The starting design was a nanobody modelled against a GFA family protein from Dyella.

Target: MEYHARCHCSRVHFSFRSTEITSGKRCNCSLCIRRGAVLSPDYIMDADFTPHVDESDLAVYLWNDEVMRHYSCKACGIYIYGAVADEDGKDRYRVNLGCVDGLAALELDITIVDGKALPLADGS

Starting nanobody: QVQLQESGGGLVQAGGSLRLSCAASGSDVSKNPITWYRQAPGKQREWVATMTRSGRPGYASSVEGRFTLSRDNAKNTVYLQMNSLKPEDTAVYYCNLYEGGTQYWGQGTQVTVSS

The predicted pose of the binder on its target:
């Protein structure tokens, strides 16, 4: 299936391909609990992801070993996705499902990940 | 004050072409993403295409390969060339930009594709 997503103010757009989204994830670590986003259950691979936005319109936040890049709209502050590079240098994406058009993110089957029990990623 | 004006809609037979224009005043089309939406009667407004600030176009899968965005900075206008039109493309087409805390919408232009 192809999905279209945007921030609230519509300055940020992106699209991606995935199987039908029927579930989501939330993490209870200090960053994720403050953001409150329902995240895509799987990573979206680079080949299935298309940004329709210039990177200069995105704010990036790095935390906890700076492995994942957390992107938000500079204009409205809405969190859109996190990106992490694979071994080949290609990104893979964890999407904020609250940004996905026509998807009722809070009605999904939501799994809570216990991220606060994980050790710091100093050996990753 | 920012204003957007769509034009170029009309009645066309299936397989035909139209070129829509989104002319802006009070804002620079090269400094904001410009987005086309469409709304058919009884349906919600749907995303069609976005021109990024840098001029990179992106399209909904339903129109990719048939619709083409372009931008003329001297005329402060974004164009949507619509080819191989289908009856399901029938809608009011709107352009949109966000600037300074406000979303701006044009009045819309009707596109009607007959079989």
């Amino acid at each position: 299936m192809e999905y279209h997503a945007r921030c609230h103010c519509s300055r940020v757009h992106f699209s991606f391909r995935s199987t039908e989204i029927t579930s989501g994830k939330r993490c209870n670590c200090s960053l994720c609990i403050r953001r409150g986003a329902v995240l895509s259950p799987d990573y979206i691979m680079d080949a299935d992801f298309t940004p329709h936005v210039d990177e200069s319109d995105l704010a990036v936040y790095l935390w906890n070993d700076e492995v994942m890049r957390h992107y938000s709209c500079k204009a409205c502050g809405i969190y859109i996705y996190g990106a992490v590079a694979d071994e080949d240098g290609k990104d893979r994406y964890r999407v904020n499902l609250g940004c996905v058009d026509g998807l009722a993110a809070l009605e999904l089957d939501i799994t809570i990940v216990d991220g606060k029990a994980l050790p710091l990623a100093d050996g990753s | 004050q920012v204003q957007l004006q769509e034009s170029g809609g009309g009645l066309v037979q299936a397989g035909g072409s139209l070129r829509l224009s989104c002319a802006a005043s009070g804002s620079d089309v090269s400094k904001n993403p410009i987005t086309w939406y469409r709304q058919a009667p009884g349906k919600q407004r749907e995303w069609v295409a976005t021109m990024t600030r840098s001029g990179r176009p992106g399209y909904a899968s339903s129109v990719e390969g048939r619709f083409t965005l372009s931008r003329d900075n001297a005329k402060n206008t974004v164009y949507l060339q619509m080819n191989s039109l289908k009856p399901e493309d029938t809608a009011v087409y709107y352009c949109n930009l966000y600037e300074g805390g406000t979303q701006y919408w044009g009045q819309g232009t009707q596109v009607t594709v007959s079989s």

Residues are numbered sequentially along each chain, without antibody numbering. All structures and binding changes here were computed, and none was observed experimentally.

The nanobody's CDR1 and CDR3 met the target loop containing C9, S10 and R11. Its CDR2 lay along target P51 to D57, and its T35 and T50 touched target H13. The framework helped too, with W47 against target H4 and H52, and S61 hydrogen-bonded to target E2. Every substitution below was made in the nanobody.

## Step 1: P33L/R53Y/P57I

We begin with P33L/R53Y/P57I, whose predicted binding fell far below that of the starting design. Binder P33 had rested on target R11, R53 had formed a salt bridge with target D57, and P57 had no stable contact. The variant could not be placed reliably. Removing prolines may have loosened the loops.

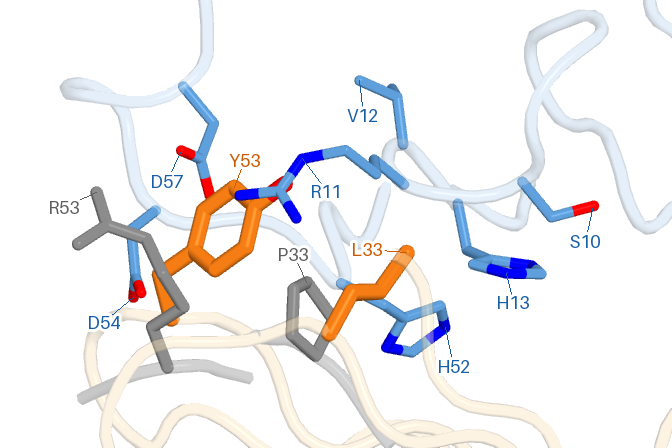
R53Y and P33L are laid onto the earlier pose near target R11, D54 and D57, with old side chains gray, new ones orange and target residues blue. Throughout, dashed lines are the polar contacts of just the one model drawn; some don't hold up in repeat predictions, and the text doesn't count them.

## Step 2: T50H/S54R/R56T

The T50H/S54R/R56T variant was predicted to bind less strongly. Binder T50 had leaned on target H13, S54 had hydrogen-bonded to target D54, and R56 had reached the backbone of target P51 and V53. No dependable pose emerged to show which change mattered.

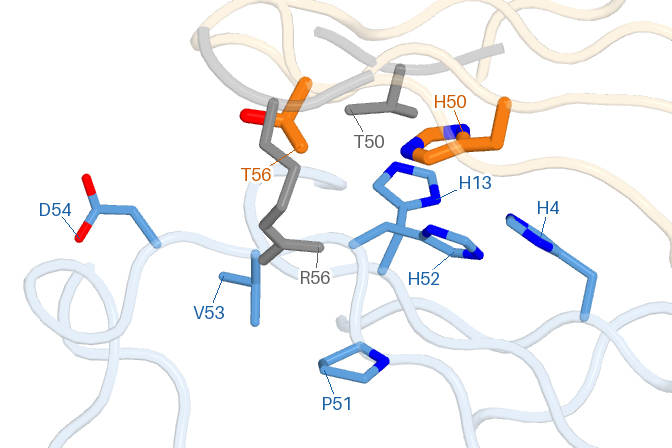
T50H and R56T are shown with target H13 and P51 to D54.

## Step 3: R56Y/G58L/Q103Y

In our computational screen, R56Y/G58L/Q103Y was predicted to weaken binding greatly. Binder R56 and Q103 had hydrogen-bonded to target backbone, the latter at C9, while G58 had grazed target H52. Bulky replacements may have fitted poorly, but the pose was too uncertain to tell.

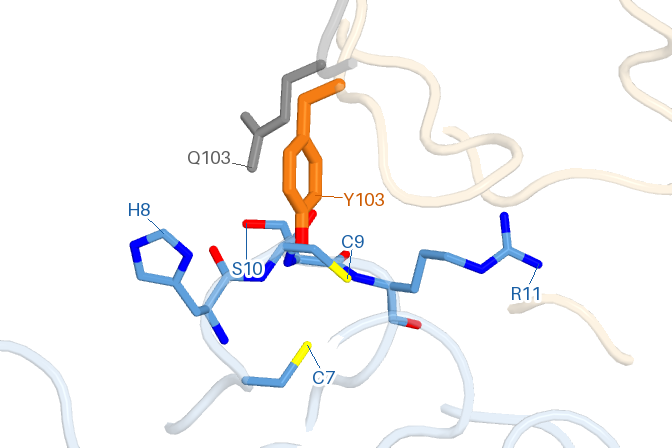
Q103Y is laid onto the earlier pose beside target C7 to R11.

## Step 4: R56K

For R56K, the predicted result was a gain in binding, and it became the running best. In CDR2, lysine kept the positive charge and the hydrogen bond to the target's V53 backbone, but gave up the one to P51. Binder R53 settled against target R11, while hydrogen bonds to target R11, H13 and S56 disappeared. These contacts did not readily explain the gain.

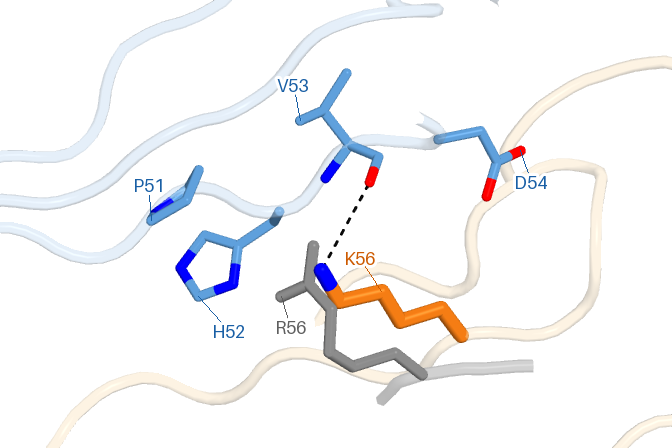
R56K is shown with target P51 to D54.

## Step 5: N32G/Y98V/G100E

The N32G/Y98V/G100E variant was predicted to bind much more strongly, and all three substitutions were carried forward. Binder Y98 had by now been sitting against target H8 and C9. The smaller valine lay along C9, S10 and R11, with its backbone hydrogen-bonded to R11. The backbones of binder E100 and K31 also gained bonds to R11, which G32 only brushed. The loops seemed to fit around that arginine better, though no single substitution could take the credit.

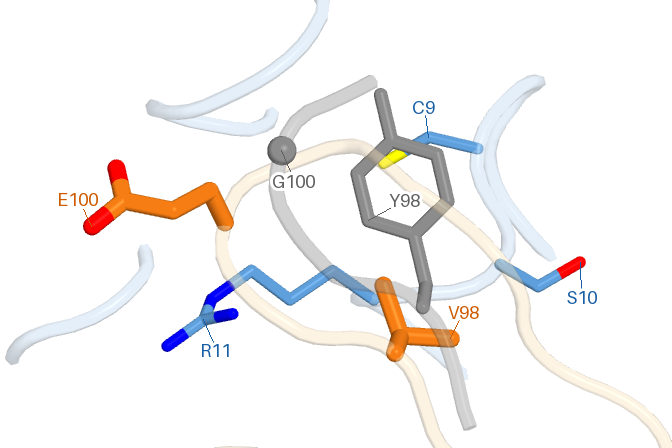
Y98V and G100E are shown with target C9, S10 and R11, the old binder laid onto the new pose.

## Step 6: I34T

I34T was predicted to leave binding about unchanged and was not kept. Neither side chain at this CDR1 position held a contact with the target, which may explain the tolerance, although binder V98 lost some of its own.

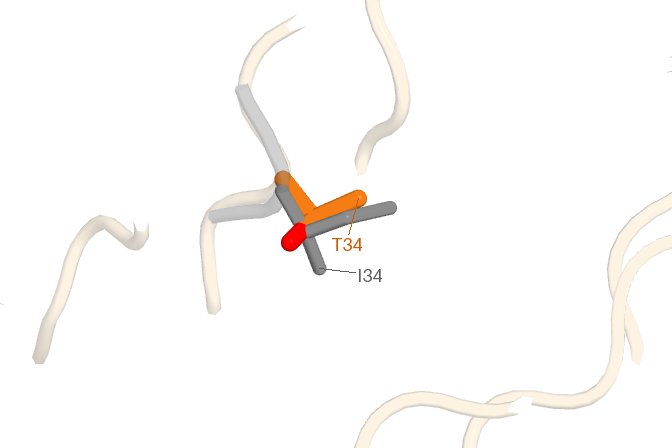
I34T is shown with no target residue close enough to draw.

## Step 7: G58D

With G58D, the computed result was a large loss relative to the running best. Where glycine had only skimmed target H52, aspartate pressed against it and formed a hydrogen bond. However, binder K31 lost its bond to target R11, and T35 and T50 lost contacts with target H13. A side chain here may have nudged the nanobody out of place.

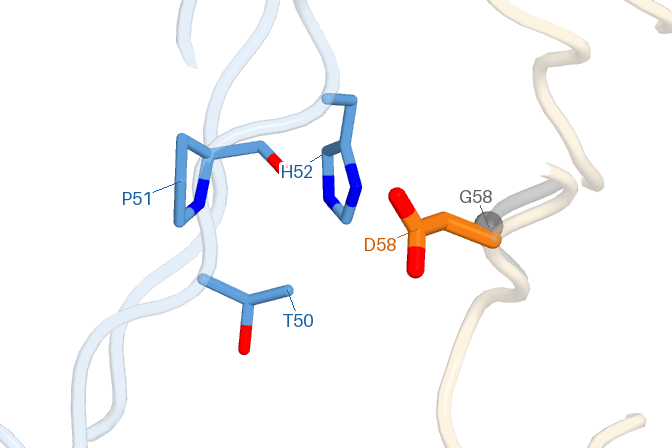
G58D is shown with target T50, P51 and H52.

## Step 8: K31R/T35V/G101Y

The K31R/T35V/G101Y variant was expected, from the modelling, to bind far less strongly. Binder Y101 gained packing and a hydrogen bond at target A75, which glycine had hardly reached. But V35, lacking threonine's hydroxyl, could not hydrogen-bond to target H13, and the backbones at binder positions 31 and 98 let go of target R11.

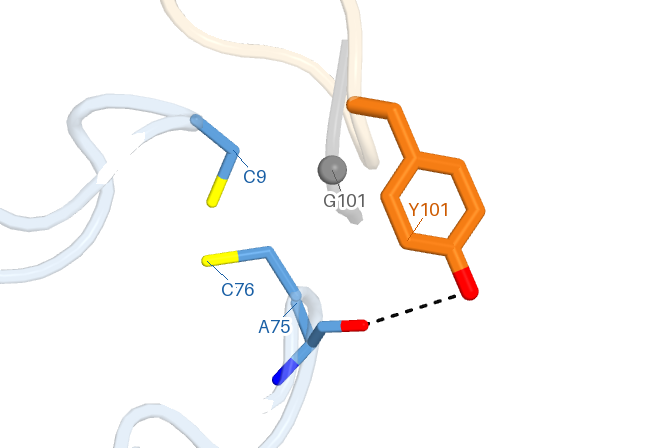
G101Y is shown with target C9, A75 and C76.

## Step 9: T35Q/T52N/E100D

Our screen predicted that T35Q/T52N/E100D would weaken binding sharply. Binder T35, T52 and E100 had hydrogen-bonded to target H13, D54 and R11, respectively. The replacements were all polar, yet no reliable pose was found, suggesting that shape and reach mattered too.

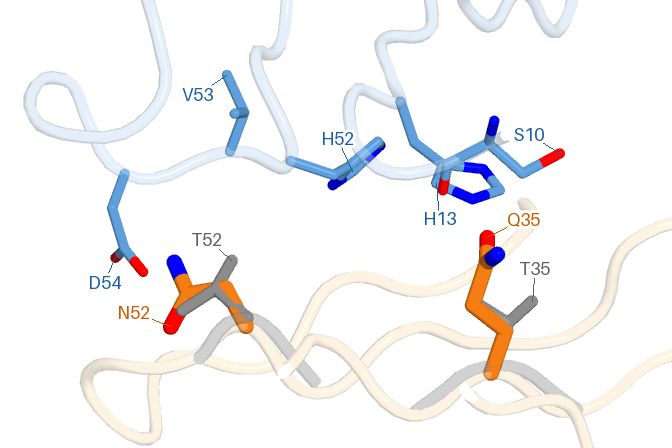
T52N and T35Q are laid onto the earlier pose near target H13 and H52 to D54.

## Step 10: K31D/R53A/G101T

For K31D/R53A/G101T, the prediction was a gain in binding, making it the running best. Binder A53 gave up arginine's links to target S56 and D57 but kept its backbone bond to D54. Binder D31 likewise kept its backbone bond to target R11, and T101 nestled against target C9 and A75. Removing positive charge near R11 plausibly eased repulsion, though the substitutions were not tested separately.

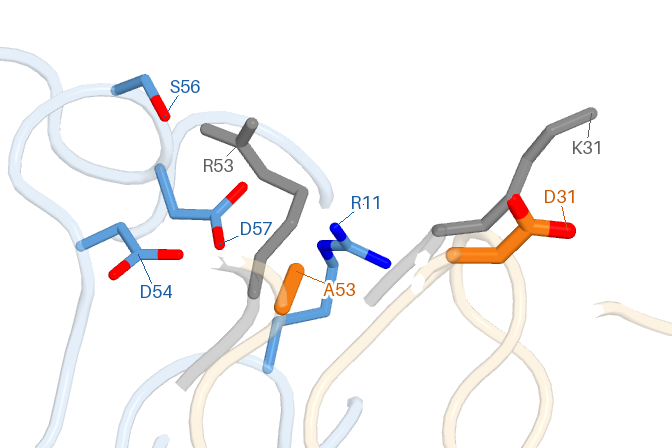
R53A and K31D are shown with target R11, D54, S56 and D57.

## Step 11: D31Y/S54V/Y59M

The D31Y/S54V/Y59M variant was predicted to bind much less strongly. Binder Y31 lost the backbone bond to target R11, and V54 set a nonpolar side chain against target D54 where serine had offered a hydrogen bond. Either could have been costly. Binder M59, like tyrosine before it, scarcely met target H52.

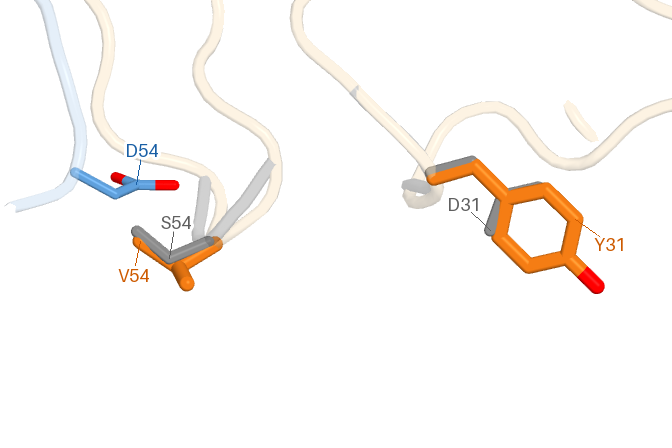
S54V and D31Y are shown with target D54.

## Step 12: T50W/S54N/G58K

T50W/S54N/G58K was predicted to weaken binding severely. It enlarged three small CDR2 residues that had faced target H13, D54 and H52, respectively. Crowding was a plausible cause, but there was no trustworthy pose to confirm it.

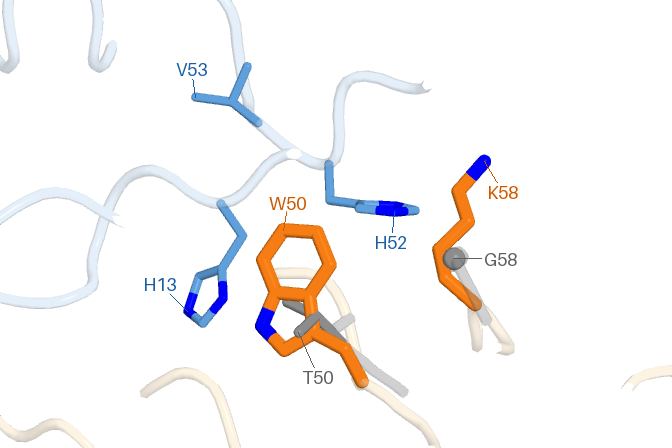
T50W and G58K are shown with target H13, H52 and V53.

## Step 13: P33W/T52F/V98Q

For P33W/T52F/V98Q, modelled binding dropped far below the running best. Binder P33 and V98 had made compact contacts with target R11, and phenylalanine removed the T52 hydroxyl that suited target D54. The new arrangement could not be modelled with confidence.

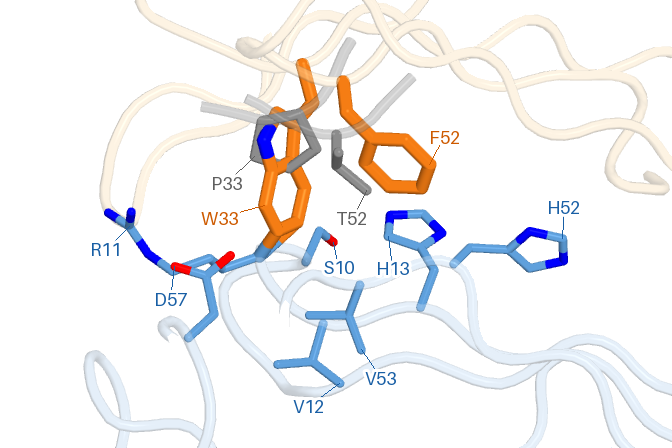
T52F and P33W are shown with target R11, H13, H52 and V53.

## Step 14: K56L/V98P/T101W

The K56L/V98P/T101W variant was computed to bind far more weakly. Leucine could not replace the binder lysine's bond to the target's V53 backbone. Proline and tryptophan may also have distorted CDR3 where it had lain along target C9 to R11 and A75, though the pose remained unresolved.

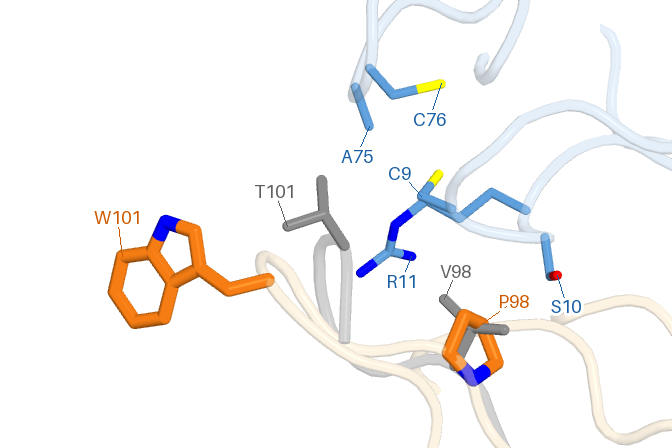
V98P and T101W are shown with target C9 to R11, A75 and C76.

## Step 15: D31P/T52V/A53F

In the screen, D31P/T52V/A53F was predicted to weaken binding greatly. Binder D31 had bonded to target R11, and T52 and A53 to target D54. Valine kept threonine's shape without its hydroxyl, but with two other changes and no reliable pose, the cause stayed open.

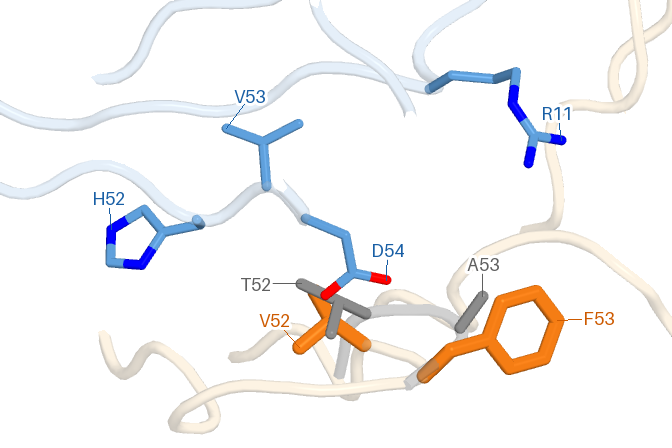
T52V and A53F are laid onto the earlier pose near target R11 and H52 to D54.

## Step 16: T52H/S54R/E100Q

The computed result for T52H/S54R/E100Q was a large loss in binding. The new binder histidine hydrogen-bonded to the backbone of target H52, R54 formed a salt bridge with target D54, and Q100 kept the backbone bond to target R11. Yet the backbones of binder residues 53 and 54 released D54, and K56 released target V53. The larger residues apparently disturbed the close fit of CDR2.

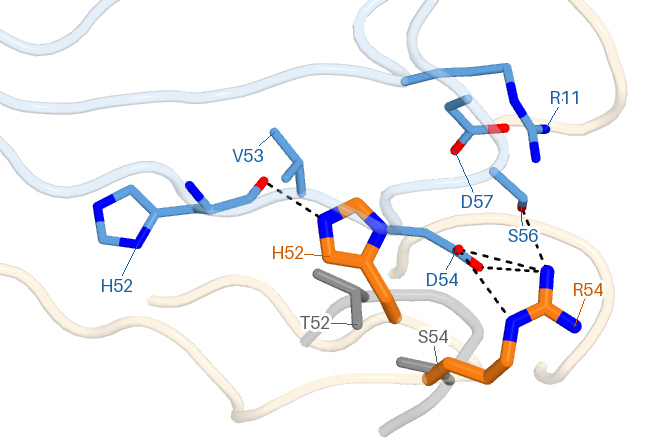
T52H and S54R are shown with target H52 to D54, S56 and D57.

## Step 17: T52G

The T52G variant was predicted to bind much less strongly. Glycine lost threonine's packing on target V53 and D54 and its hydrogen bond to D54. Binder A53, K56 and E100 lost hydrogen bonds as well, so this single substitution suggested that T52 steadied the wider interface.

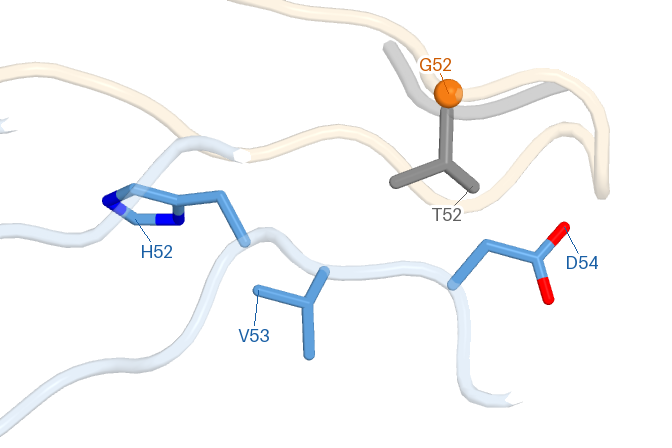
T52G is shown with target H52, V53 and D54.

## Step 18: D31E/S54R/T101S

D31E/S54R/T101S was predicted to weaken binding. Binder E31 and S101 preserved their predecessors' contacts with target R11, C9 and A75. Binder R54 kept its backbone bond to target D54 but lost serine's side-chain bond, a possible cause, while K56 shifted from target V53 to P51.

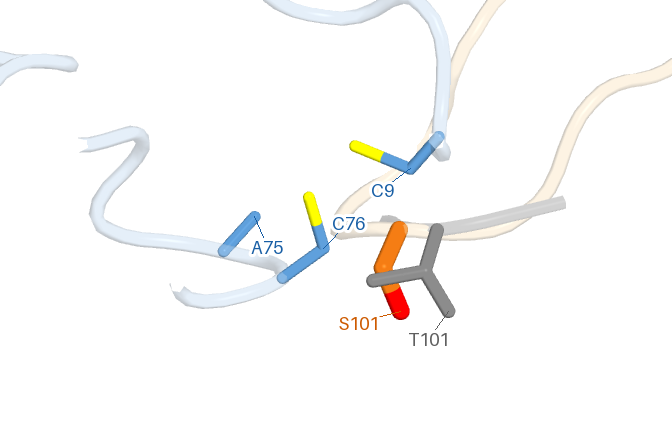
T101S is shown with target C9, A75 and C76.

## What the predictions favored

The best design came from step 10 and carried K31D/N32G/R53A/R56K/Y98V/G100E/G101T. Its modelled interface was confident, and its predicted binding was far stronger than at the start.

Final nanobody: QVQLQESGGGLVQAGGSLRLSCAASGSDVSDGPITWYRQAPGKQREWVATMTASGKPGYASSVEGRFTLSRDNAKNTVYLQMNSLKPEDTAVYYCNLVEETTQYWGQGTQVTVSS

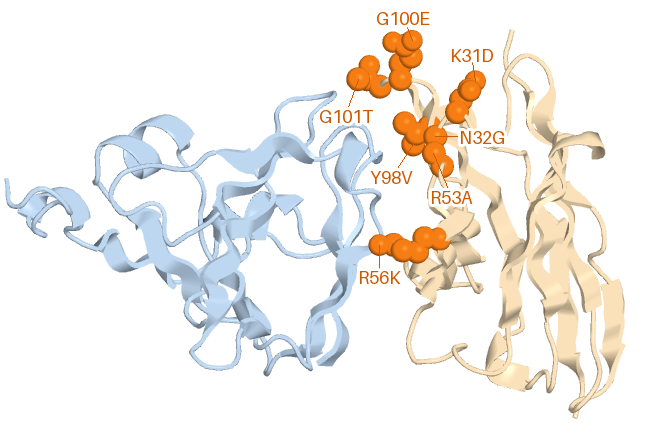
The final complex is shown with the target pale blue, the binder pale orange and side chains that differ from the start as orange spheres.

Around target C9 to R11, the predictions favored compact packing from binder P33, V98 and T101, with backbone hydrogen bonds to R11 from positions 31 and 100. Acidic residues at those two positions and alanine at 53 suited the arginine's charge, although each arrived with other changes.

At target V53 and D54, they favored small hydroxyl side chains at binder 52 and 54, with the clearest evidence for T52, and lysine over arginine at 56. Binder T35 and T50 remained against target H13, while W47, S61 and Q103 supplied supporting contacts.

The changes to avoid were a side chain at binder G58, loss of threonine at 52 and, less certainly, bulky residues in these closely fitting loops. A new hydrogen bond or salt bridge did not improve predicted binding when it came at the cost of the backbone bonds to target R11 or D54.